Biochemist: The starting design is a nanobody against a PLD-like domain-containing protein from Actinomycetes.

Target: MTGLKRTVRTGSRMSLRADSMLSTALLSELASPGGDLWLISGWITDVEVLDNSQGAFDSILGEDPPSACRLSNILALLARAGTSIHIVTRPDAHNKIFIERLRAGVQDDGRLHIILDPKVHEKTLCGREWILSGSMNFTVSGLGDNEESVTYQVDQSEVAQAHLDFFEKWGVNT

Nanobody: QVQLQESGGGLVQAGGSLRLSCAASGNTTRNYIFGWYRQAPGKEREFVAAIASSGSSKYADSVKGRFTISRDNAKNTVYLQMNSLKPEDTAVYYCASNAKSYWGQGTQVTVSS

A model of the two together, with the target as the first chain:
């Protein structure tokens, strides 16, 4: 059985949540770090990804786990565990807090790469074996209030092609 | 940690061929993307080709049809077969993995006219 592709439409009236797909994808990455992770979005808010107030995720979060585990926390853990983290976003004040927290959390030279590109229109988070893509800007309003289409893909050829495209497009950009 | 070592560079006449190799060692995973970049004197490093563990590949427009990237997963080795070489292919060729994170030392390719 191959988990090739699942598309979820979101909105204020829908029972499915894009944040559940985000937390699932990032938990799978934490379980097997390494390779490349790409976060490409014009707007990034450092959203809570996991509620660890009762310690449910302590074993996967490691030492000194936070009770509210934000996107920047998870990406920093992945970088320290050997994943190369690539952020492509706009040079905009909206993104500053996320970037600052991520830089502060990452301790290993050469595995965090931040590209500031004013023309970013993609909305993609791509891990080793999965892609999340769609109209979502990884903000609170992008997750809840508008009708949006979010696609979760685990098709090996589609994921490989995305990584190859990103490798070409942003592999050496500064 | 991943370590990359290139080999196979050299001097060749225009129209000739070379085969570059990149041996990878360390904590590699099946999903690592490997590729080749090149840097000519006075120019920025530019993408040449990349390959996924599945064998899927991508090429810069300037080398399509002349260069072939391939991969031996059992040996953790990536190859770049370069045919119909031109003087403008002269550069230091770098093997890379995880985009910018891991680089080899480079191997010089010089194509004389």
């Amino acid at each position: 059985m191959t988990g090739l592709k699942r598309t979820v439409r979101t909105g204020s009236r829908m029972s499915l949540r894009a944040d559940s797909m985000l937390s699932t994808a990032l938990l799978s990455e934490l379980a097997s770090p390494g390779g490349d992770l790409w976060l490409i979005s014009g707007w990034i808010t450092d959203v809570e990804v996991l509620d660890n107030s009762q310690g449910a995720f302590d074993s996967i979060l490691g030492e000194d786990p936070p009770s509210a585990c934000r996107l920047s926390n998870i990406l920093a853990l992945l970088a320290r565990a050997g994943t190369s983290i690539h952020i492509v976003t706009r040079p905009d004040a909206h993104n500053k807090i996320f970037i600052e927290r991520l830089r502060a959390g990452v301790q290993d030279d050469g595995r965090l790469h931040i590209i500031l590109d004013p023309k970013v229109h993609e909305k993609t988070l791509c891990g080793r074996e999965w892609i999340l893509s769609g109209s979502m800007n990884f903000t609170v309003s992008g997750l809840g209030d508008n009708e949006e289409s979010v696609t979760y893909q685990v098709d090996q050829s589609e994921v490989a092609q995305a990584h190859l495209d990103f490798f070409e497009k942003w592999g050496v950009n500064t | 940690q991943v370590q990359l070592q290139e080999s196979g560079g050299g001097l060749v006449q225009a129209g000739g061929s070379l085969r570059l190799s990149c041996a990878a060692s360390g904590n590699t995973t099946r999903n690592y993307i490997f590729g080749w970049y090149r840097q000519a004197p006075g120019k920025e490093r530019e993408f040449v080709a990349a390959i996924a563990s599945s064998g899927s590949s991508k090429y810069a427009d300037s080398v399509k049809g002349r260069f072939t990237i391939s991969r031996d997963n059992a040996k953790n080795t990536v190859y770049l077969q370069m045919n119909s070489l031109k003087p403008e292919d002269t550069a230091v060729y770098y093997c890379a993995s995880n985009a910018k994170s891991y680089w080899g030392q480079g191997t010089q390719v010089t194509v004389s006219s």

Numbering each chain sequentially, how does the binder sit?

Structural biologist: These structures are computed, so every effect on binding is a prediction, not a measurement. The binder lies against the target helix carrying His163, Leu164 and Phe167. Its Ile33, Tyr37, Phe47 and Ala50 surround that phenylalanine, while CDR3 reaches target Ser84, His113 and Gly171. Each variant is made from the best design so far, the parent.

Biochemist: Take isoleucine in place of Ser56, a CDR2 residue that grazes target Leu164. Good or bad news for binding?

Structural biologist: Good news: predicted binding rises, and this becomes the parent. Ile56 rests against target Ser157 and Leu164, probably covering nonpolar surface that serine left exposed.

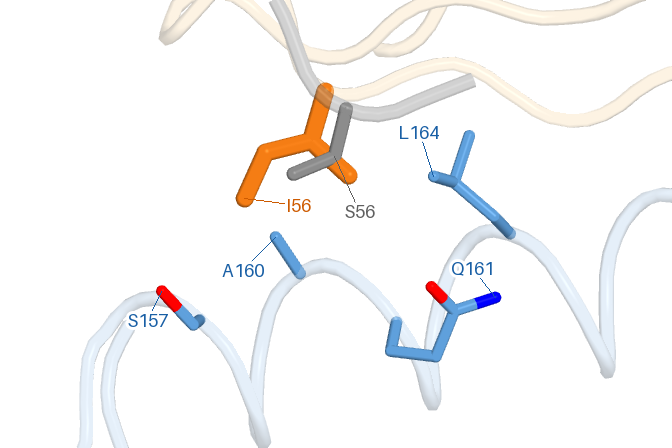
Isoleucine (orange) in place of Ser56 (gray), with target Ser157 and Leu164 in blue. In every panel, a dashed line is a polar contact in that particular model; the text counts only contacts that most of the models share.

Biochemist: In CDR2, Lys58 lies against target Leu164 and forms salt bridges with Asp165 and Glu168. How does glutamate in its place compare?

Structural biologist: It is predicted to bind far worse, with no reliable pose. A negative charge facing two acidic residues probably turns attraction into repulsion.

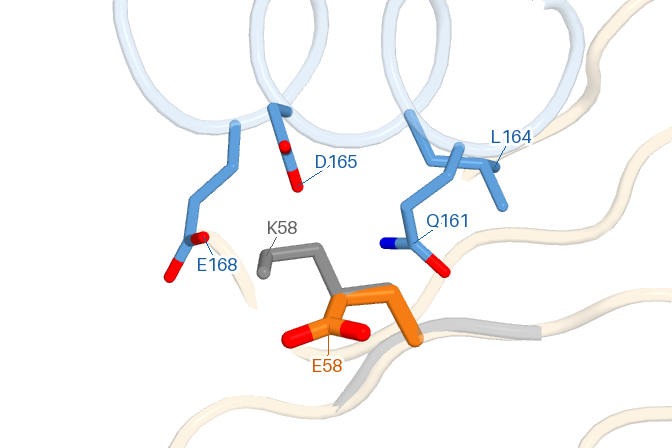
Glutamate in place of Lys58, overlaid on the parent's pose near target Asp165 and Glu168.

Biochemist: What comes of isoleucine in place of Ala99, which touches target Phe167 from CDR3?

Structural biologist: A predicted reduction. Ile99 adds contacts with target Asp36, Trp38, His86 and Gly171, but binder Arg45, Asn98 and Lys100 lose packing. The extra bulk may displace its neighbours.

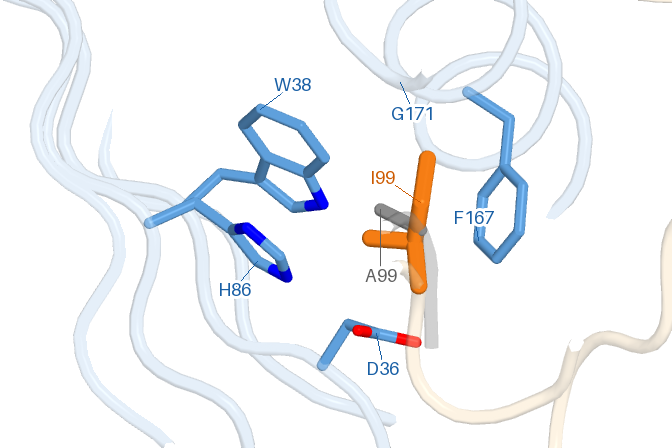
Isoleucine in place of Ala99, with target Trp38, His86 and Phe167.

Biochemist: Consider glycine in place of each of Ser54, Ala99 and Ser101. The first grazes target Ala160, the second touches Phe167, and the third hydrogen-bonds to Ser84 and His113. Gain or loss?

Structural biologist: A loss of affinity is expected. Gly99's backbone bonds to target His113 and Thr174, but Gly54 has no lasting contact and both Ser101 bonds vanish. Added flexibility could also matter; the three effects cannot be separated.

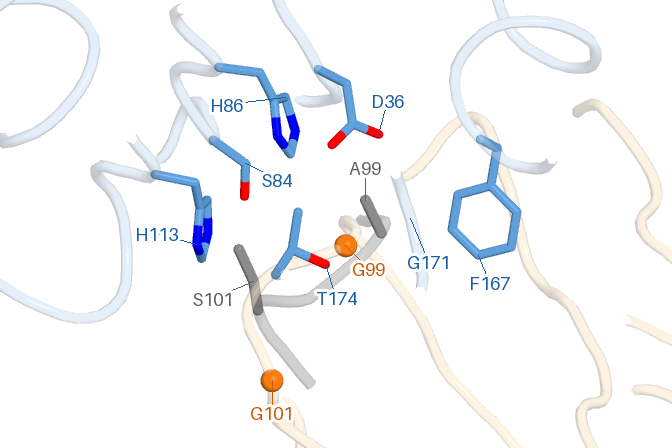
Glycines in place of Ala99 and Ser101, with target Ser84, His113 and Thr174.

Biochemist: Is valine in place of Ser101, CDR3's partner for target Ser84 and His113, good or bad news?

Structural biologist: Bad news: predicted binding suffers greatly. Valine still touches target His113, but makes neither hydrogen bond, and binder Arg45 and Trp103 lose packing against target Val172. The serine hydroxyl appears important.

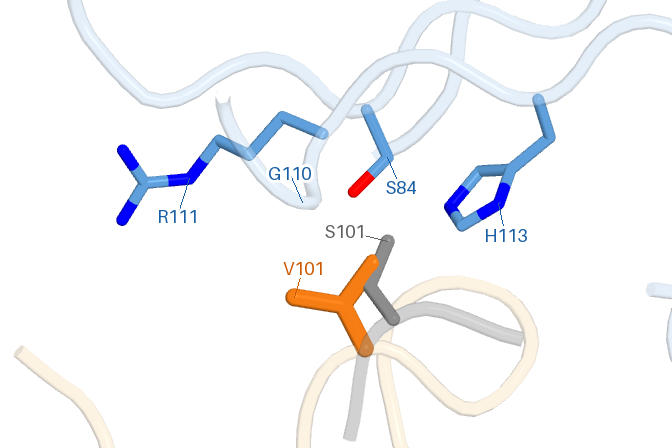
Valine in place of Ser101, with target Ser84 and His113.

Biochemist: Asn98, in CDR3, touches target Asp36 and hydrogen-bonds to Ser84 and the Gly35 backbone. How does tyrosine in its place compare?

Structural biologist: Modelled binding is far worse. The ring meets target Trp38 and Phe167 instead, and both bonds disappear, as does binder Ser101's bond to target Ser84. Aromatic packing seems a poor substitute for that polar network.

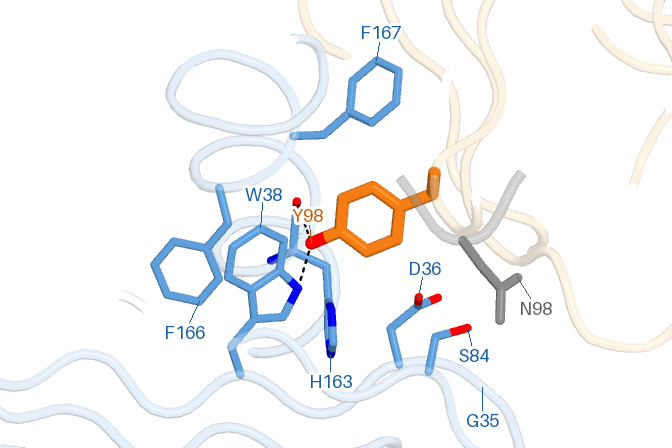
Tyrosine in place of Asn98, with target Gly35, Trp38, Ser84 and Phe167.

Biochemist: What comes of isoleucine in place of Tyr32, proline in place of Ala52 and asparagine in place of Ser101? The tyrosine touches target Gly35, the alanine skims Ala160 and Leu164, and the serine bonds to Ser84 and His113.

Structural biologist: A large predicted reduction, without a dependable pose. Proline might distort CDR2, or asparagine might not fit serine's site, but no single cause is isolated.

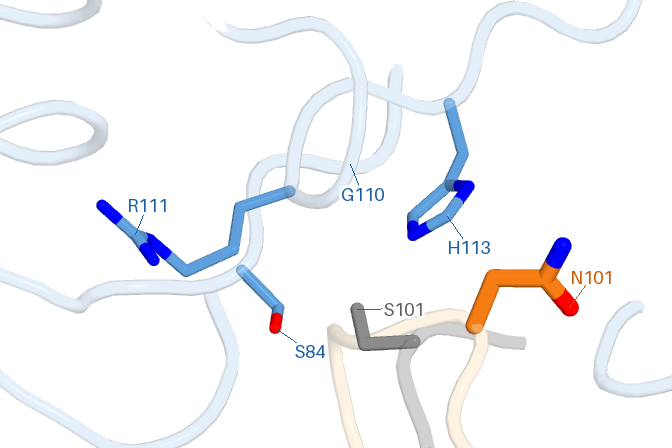
Asparagine in place of Ser101, overlaid on the parent's pose near target Ser84 and His113.

Biochemist: Would lysine in place of Asn98, which bonds to target Gly35 and Ser84, gain or lose affinity?

Structural biologist: It is expected to lose a great deal. Lysine bonds to the target's Gly82 backbone and forms no salt bridge with nearby Asp36. It is probably too long to reproduce asparagine's interactions.

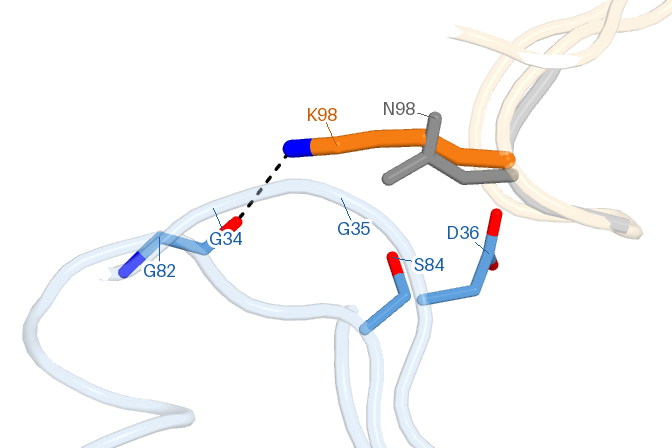
Lysine in place of Asn98, with target Gly35, Gly82 and Ser84.

Biochemist: And leucine in place of Ala99, against target Phe167: good or bad news?

Structural biologist: Bad news: predicted binding falls steeply. Leucine adds target Trp38, His86 and Gly171, but binder Asn98 loses its bond to target Gly35, and binder Arg30 approaches the like-charged target Arg111. As with isoleucine, bulk seems to unsettle the loop.

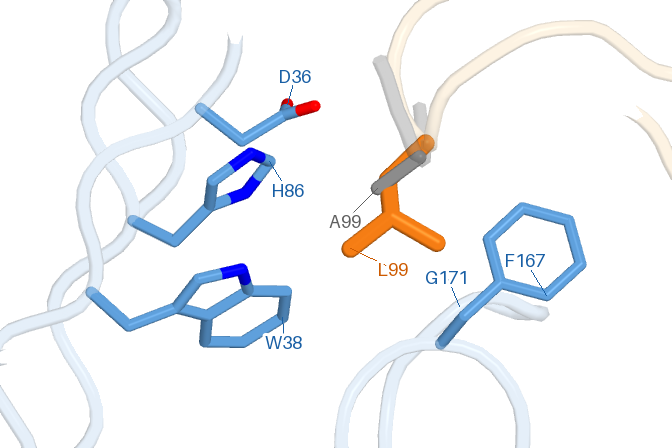
Leucine in place of Ala99, with target Trp38, His86 and Phe167.

Biochemist: Thr29, in CDR1, makes no consistent target contact. How does glutamine in its place compare?

Structural biologist: It is predicted to bind comparably, so the parent stays. Binder Trp103 loses its contact with target Val172, but glutamine itself remains unengaged, which probably explains the tolerance.

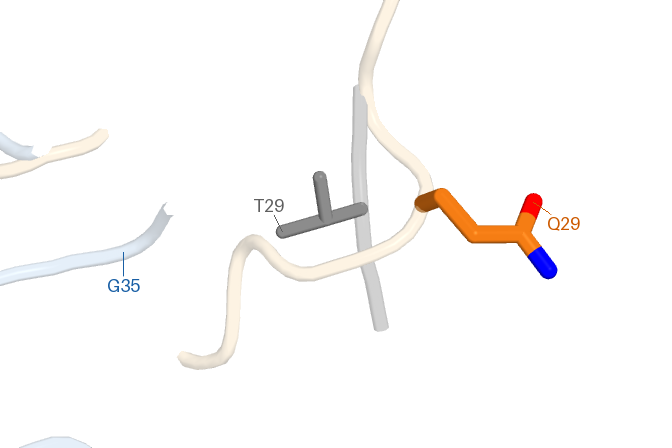
Glutamine in place of Thr29, with target Gly35.

Biochemist: What is the outcome of phenylalanine in place of Ala50, which meets target Phe167 from CDR2?

Structural biologist: A large reduction in predicted binding, and no convincing pose. There is probably no room for another ring where target Phe167 already sits.

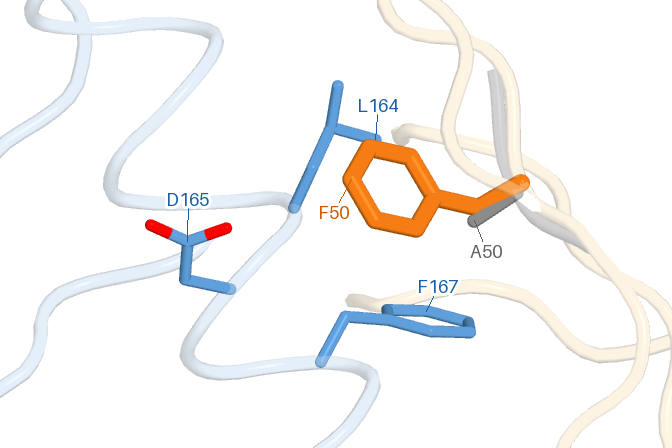
Phenylalanine in place of Ala50, overlaid on the parent's pose near target Leu164 and Phe167.

Biochemist: Assess valine in place of Ile51, isoleucine in place of Asn98 and arginine in place of Lys100. The originals respectively brush target Leu164, bond to Gly35 and Ser84, and touch His113 and Gly171.

Structural biologist: Expect a large loss of affinity. Val51 changes little, and Arg100 bonds to the target's Asn173 backbone. Ile98 touches target Asp36 and Ser84 without hydrogen bonding, a plausible cause given the other Asn98 variants, though not isolated here.

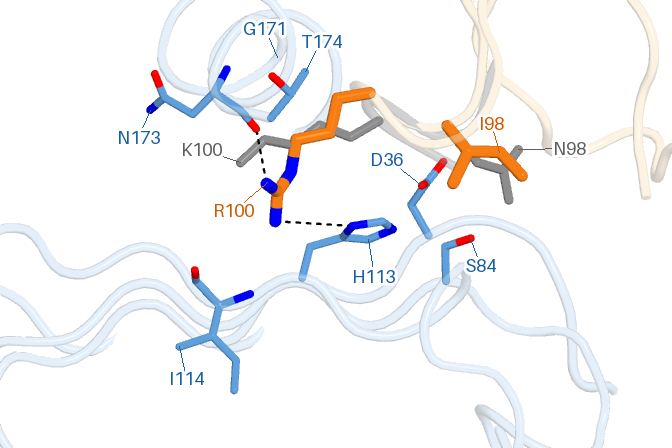
Arginine in place of Lys100 and isoleucine in place of Asn98, with target Asp36, Ser84 and Asn173.

Biochemist: Now proline in place of Ala50, histidine in place of Ser57 and glutamine in place of Ser97. Ala50 meets target Phe167, Ser57 grazes target Leu164, and Ser97 has no stable contact. Good or bad news?

Structural biologist: Bad news: computed binding suffers heavily. Pro50 touches target Leu164 and Phe167, while the others add nothing. Binder Tyr37 loses its bond to the target's Phe167 backbone. Proline may disturb the seating, but any of the three could contribute.

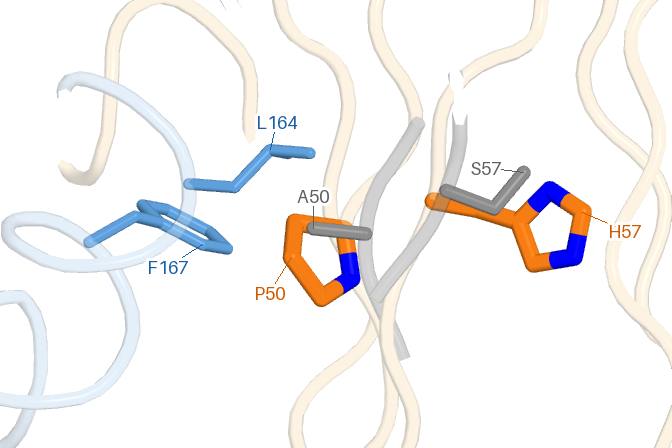
Proline in place of Ala50 and histidine in place of Ser57, with target Leu164 and Phe167.

Biochemist: Ile33, in CDR1, nestles against target His163, Leu164 and Phe167. How does arginine in its place compare?

Structural biologist: It is predicted to bind far worse, and its placement is unresolved. Burying a long, charged side chain on this largely hydrophobic patch is probably costly.

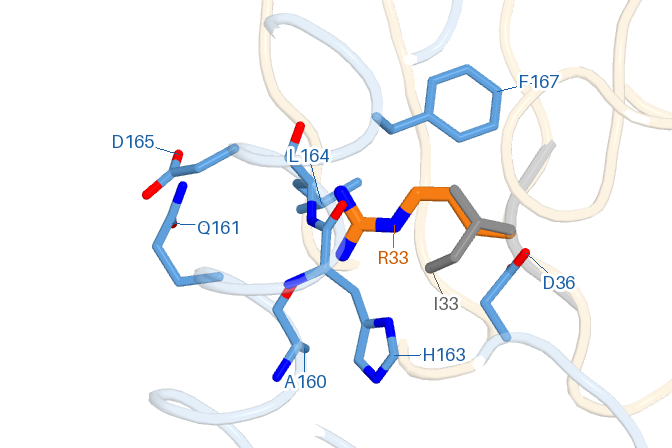
Arginine in place of Ile33, overlaid on the parent's pose near target His163, Leu164 and Phe167.

Biochemist: What comes of valine in place of Ile33, threonine in place of Ser57 and glycine in place of Ala99? The originals respectively cover that same patch, graze target Leu164 and touch Phe167.

Structural biologist: A predicted improvement, so all three join Ile56 in the parent. Val33 keeps the patch, Thr57 still grazes target Leu164, and Gly99 makes a backbone-to-backbone hydrogen bond with target Gly171. Binder Tyr32, Ala52 and Ser54 gain packing, while Arg45, Ile56 and Lys58 lose some. Smaller side chains may let the surfaces settle together, but no replacement earns sole credit, and Gly99 also appeared in a variant predicted to be weaker.

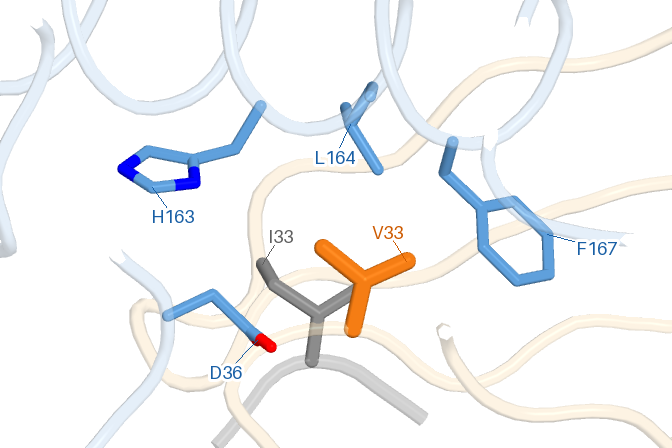
Valine in place of Ile33, with target His163, Leu164 and Phe167.

Biochemist: Tyr32, in CDR1, now touches target Ala160 and His163, and its backbone bonds to target Asp36. Would glutamine in its place gain or lose affinity?

Structural biologist: It is expected to lose affinity. The pose shifts, with glutamine touching target Gly35, Arg128 and His163 and bonding to Asp36's backbone. Binder Arg30 gains contacts, but Ser54, Ile56 and Asn98 each lose some. The ring may help hold the binder's orientation.

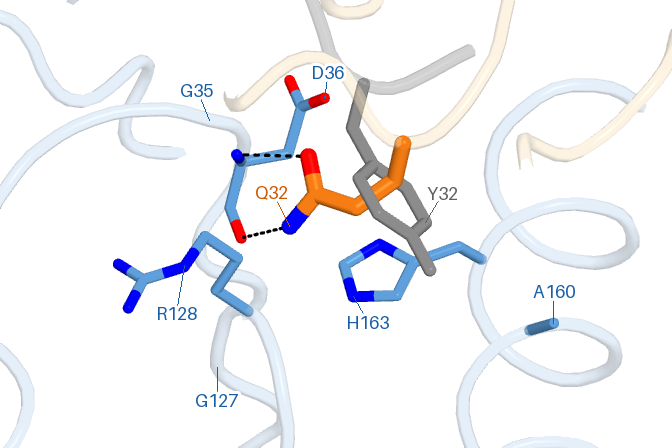
Glutamine in place of Tyr32, with target Asp36, Arg128 and His163.

Biochemist: Take valine in place of Thr29, asparagine in place of Ser54 and proline in place of Asn98. Thr29 is unengaged, Ser54 touches target Gln156, and Asn98 now bonds to target Asp36 and touches His86. Good or bad news?

Structural biologist: Bad news: predicted binding falls. Val29 stays unengaged, Asn54 only skims the target, and Pro98 lies against target Asp36, Trp38 and Phe167. Losing Asn98's hydrogen bond may again matter, though the replacements are confounded.

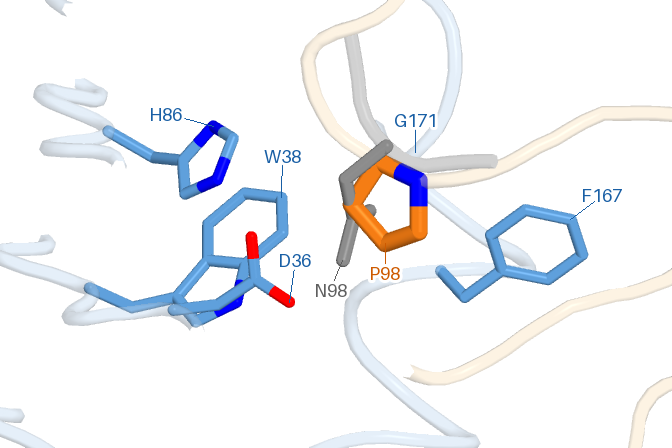
Proline in place of Asn98, with target Asp36, Trp38 and Phe167.

Biochemist: How does the binder compare with glycine in place of Ala52, isoleucine in place of Thr57 and lysine in place of Ala96? Ala52 rests on target Leu164, Thr57 grazes it, and Ala96 meets target Phe167.

Structural biologist: Modelled binding is far worse than the parent's, with no trustworthy pose. Lysine could crowd target Phe167, but there are no contacts to establish the cause.

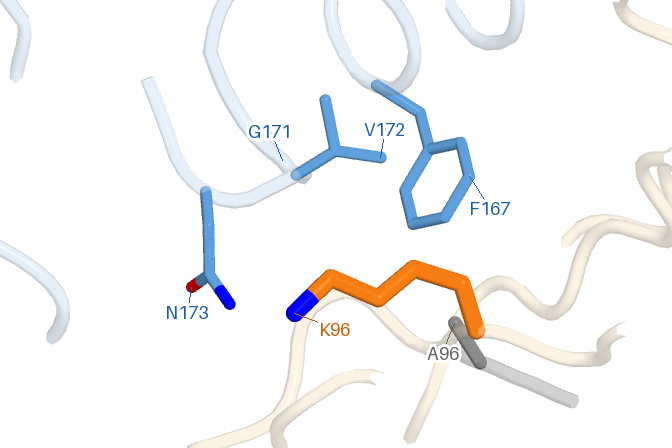
Lysine in place of Ala96, overlaid on the parent's pose near target Phe167 and Val172.

Biochemist: Which design comes out best overall?

Structural biologist: The one carrying Val33, Ile56, Thr57 and Gly99. It is predicted to bind better than the start, with moderate confidence in its interface.

Its sequence: QVQLQESGGGLVQAGGSLRLSCAASGNTTRNYVFGWYRQAPGKEREFVAAIASSGITKYADSVKGRFTISRDNAKNTVYLQMNSLKPEDTAVYYCASNGKSYWGQGTQVTVSS

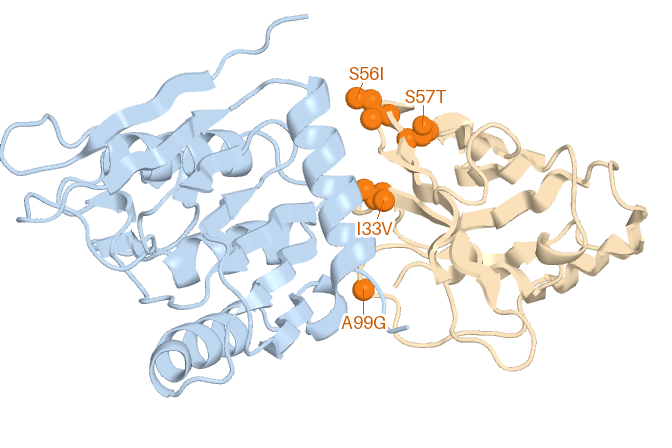
The final complex, with the target pale blue, the binder pale orange and side chains differing from the start as orange spheres.

Biochemist: So what does this target want from a binder?

Structural biologist: The predictions favor a snug nonpolar surface around target Leu164 and Phe167. On the binder, that means a modest aliphatic residue at 33, aromatic Tyr37 and Phe47, and small residues at 50 and probably 52, 96 and 99. Tyr32 and Ile56 extend the packing along the helix, while Trp103 meets target Val172.

They also favor specific polar partners: positive Lys58 facing target Asp165 and Glu168, and short hydrogen-bonding side chains at binder position 98 and, at least in the earlier parent, 101. They argue against a negative charge at 58, arginine at 33, bulk at 50 or 99, and trading CDR3's hydrogen bonds for extra hydrophobic contacts.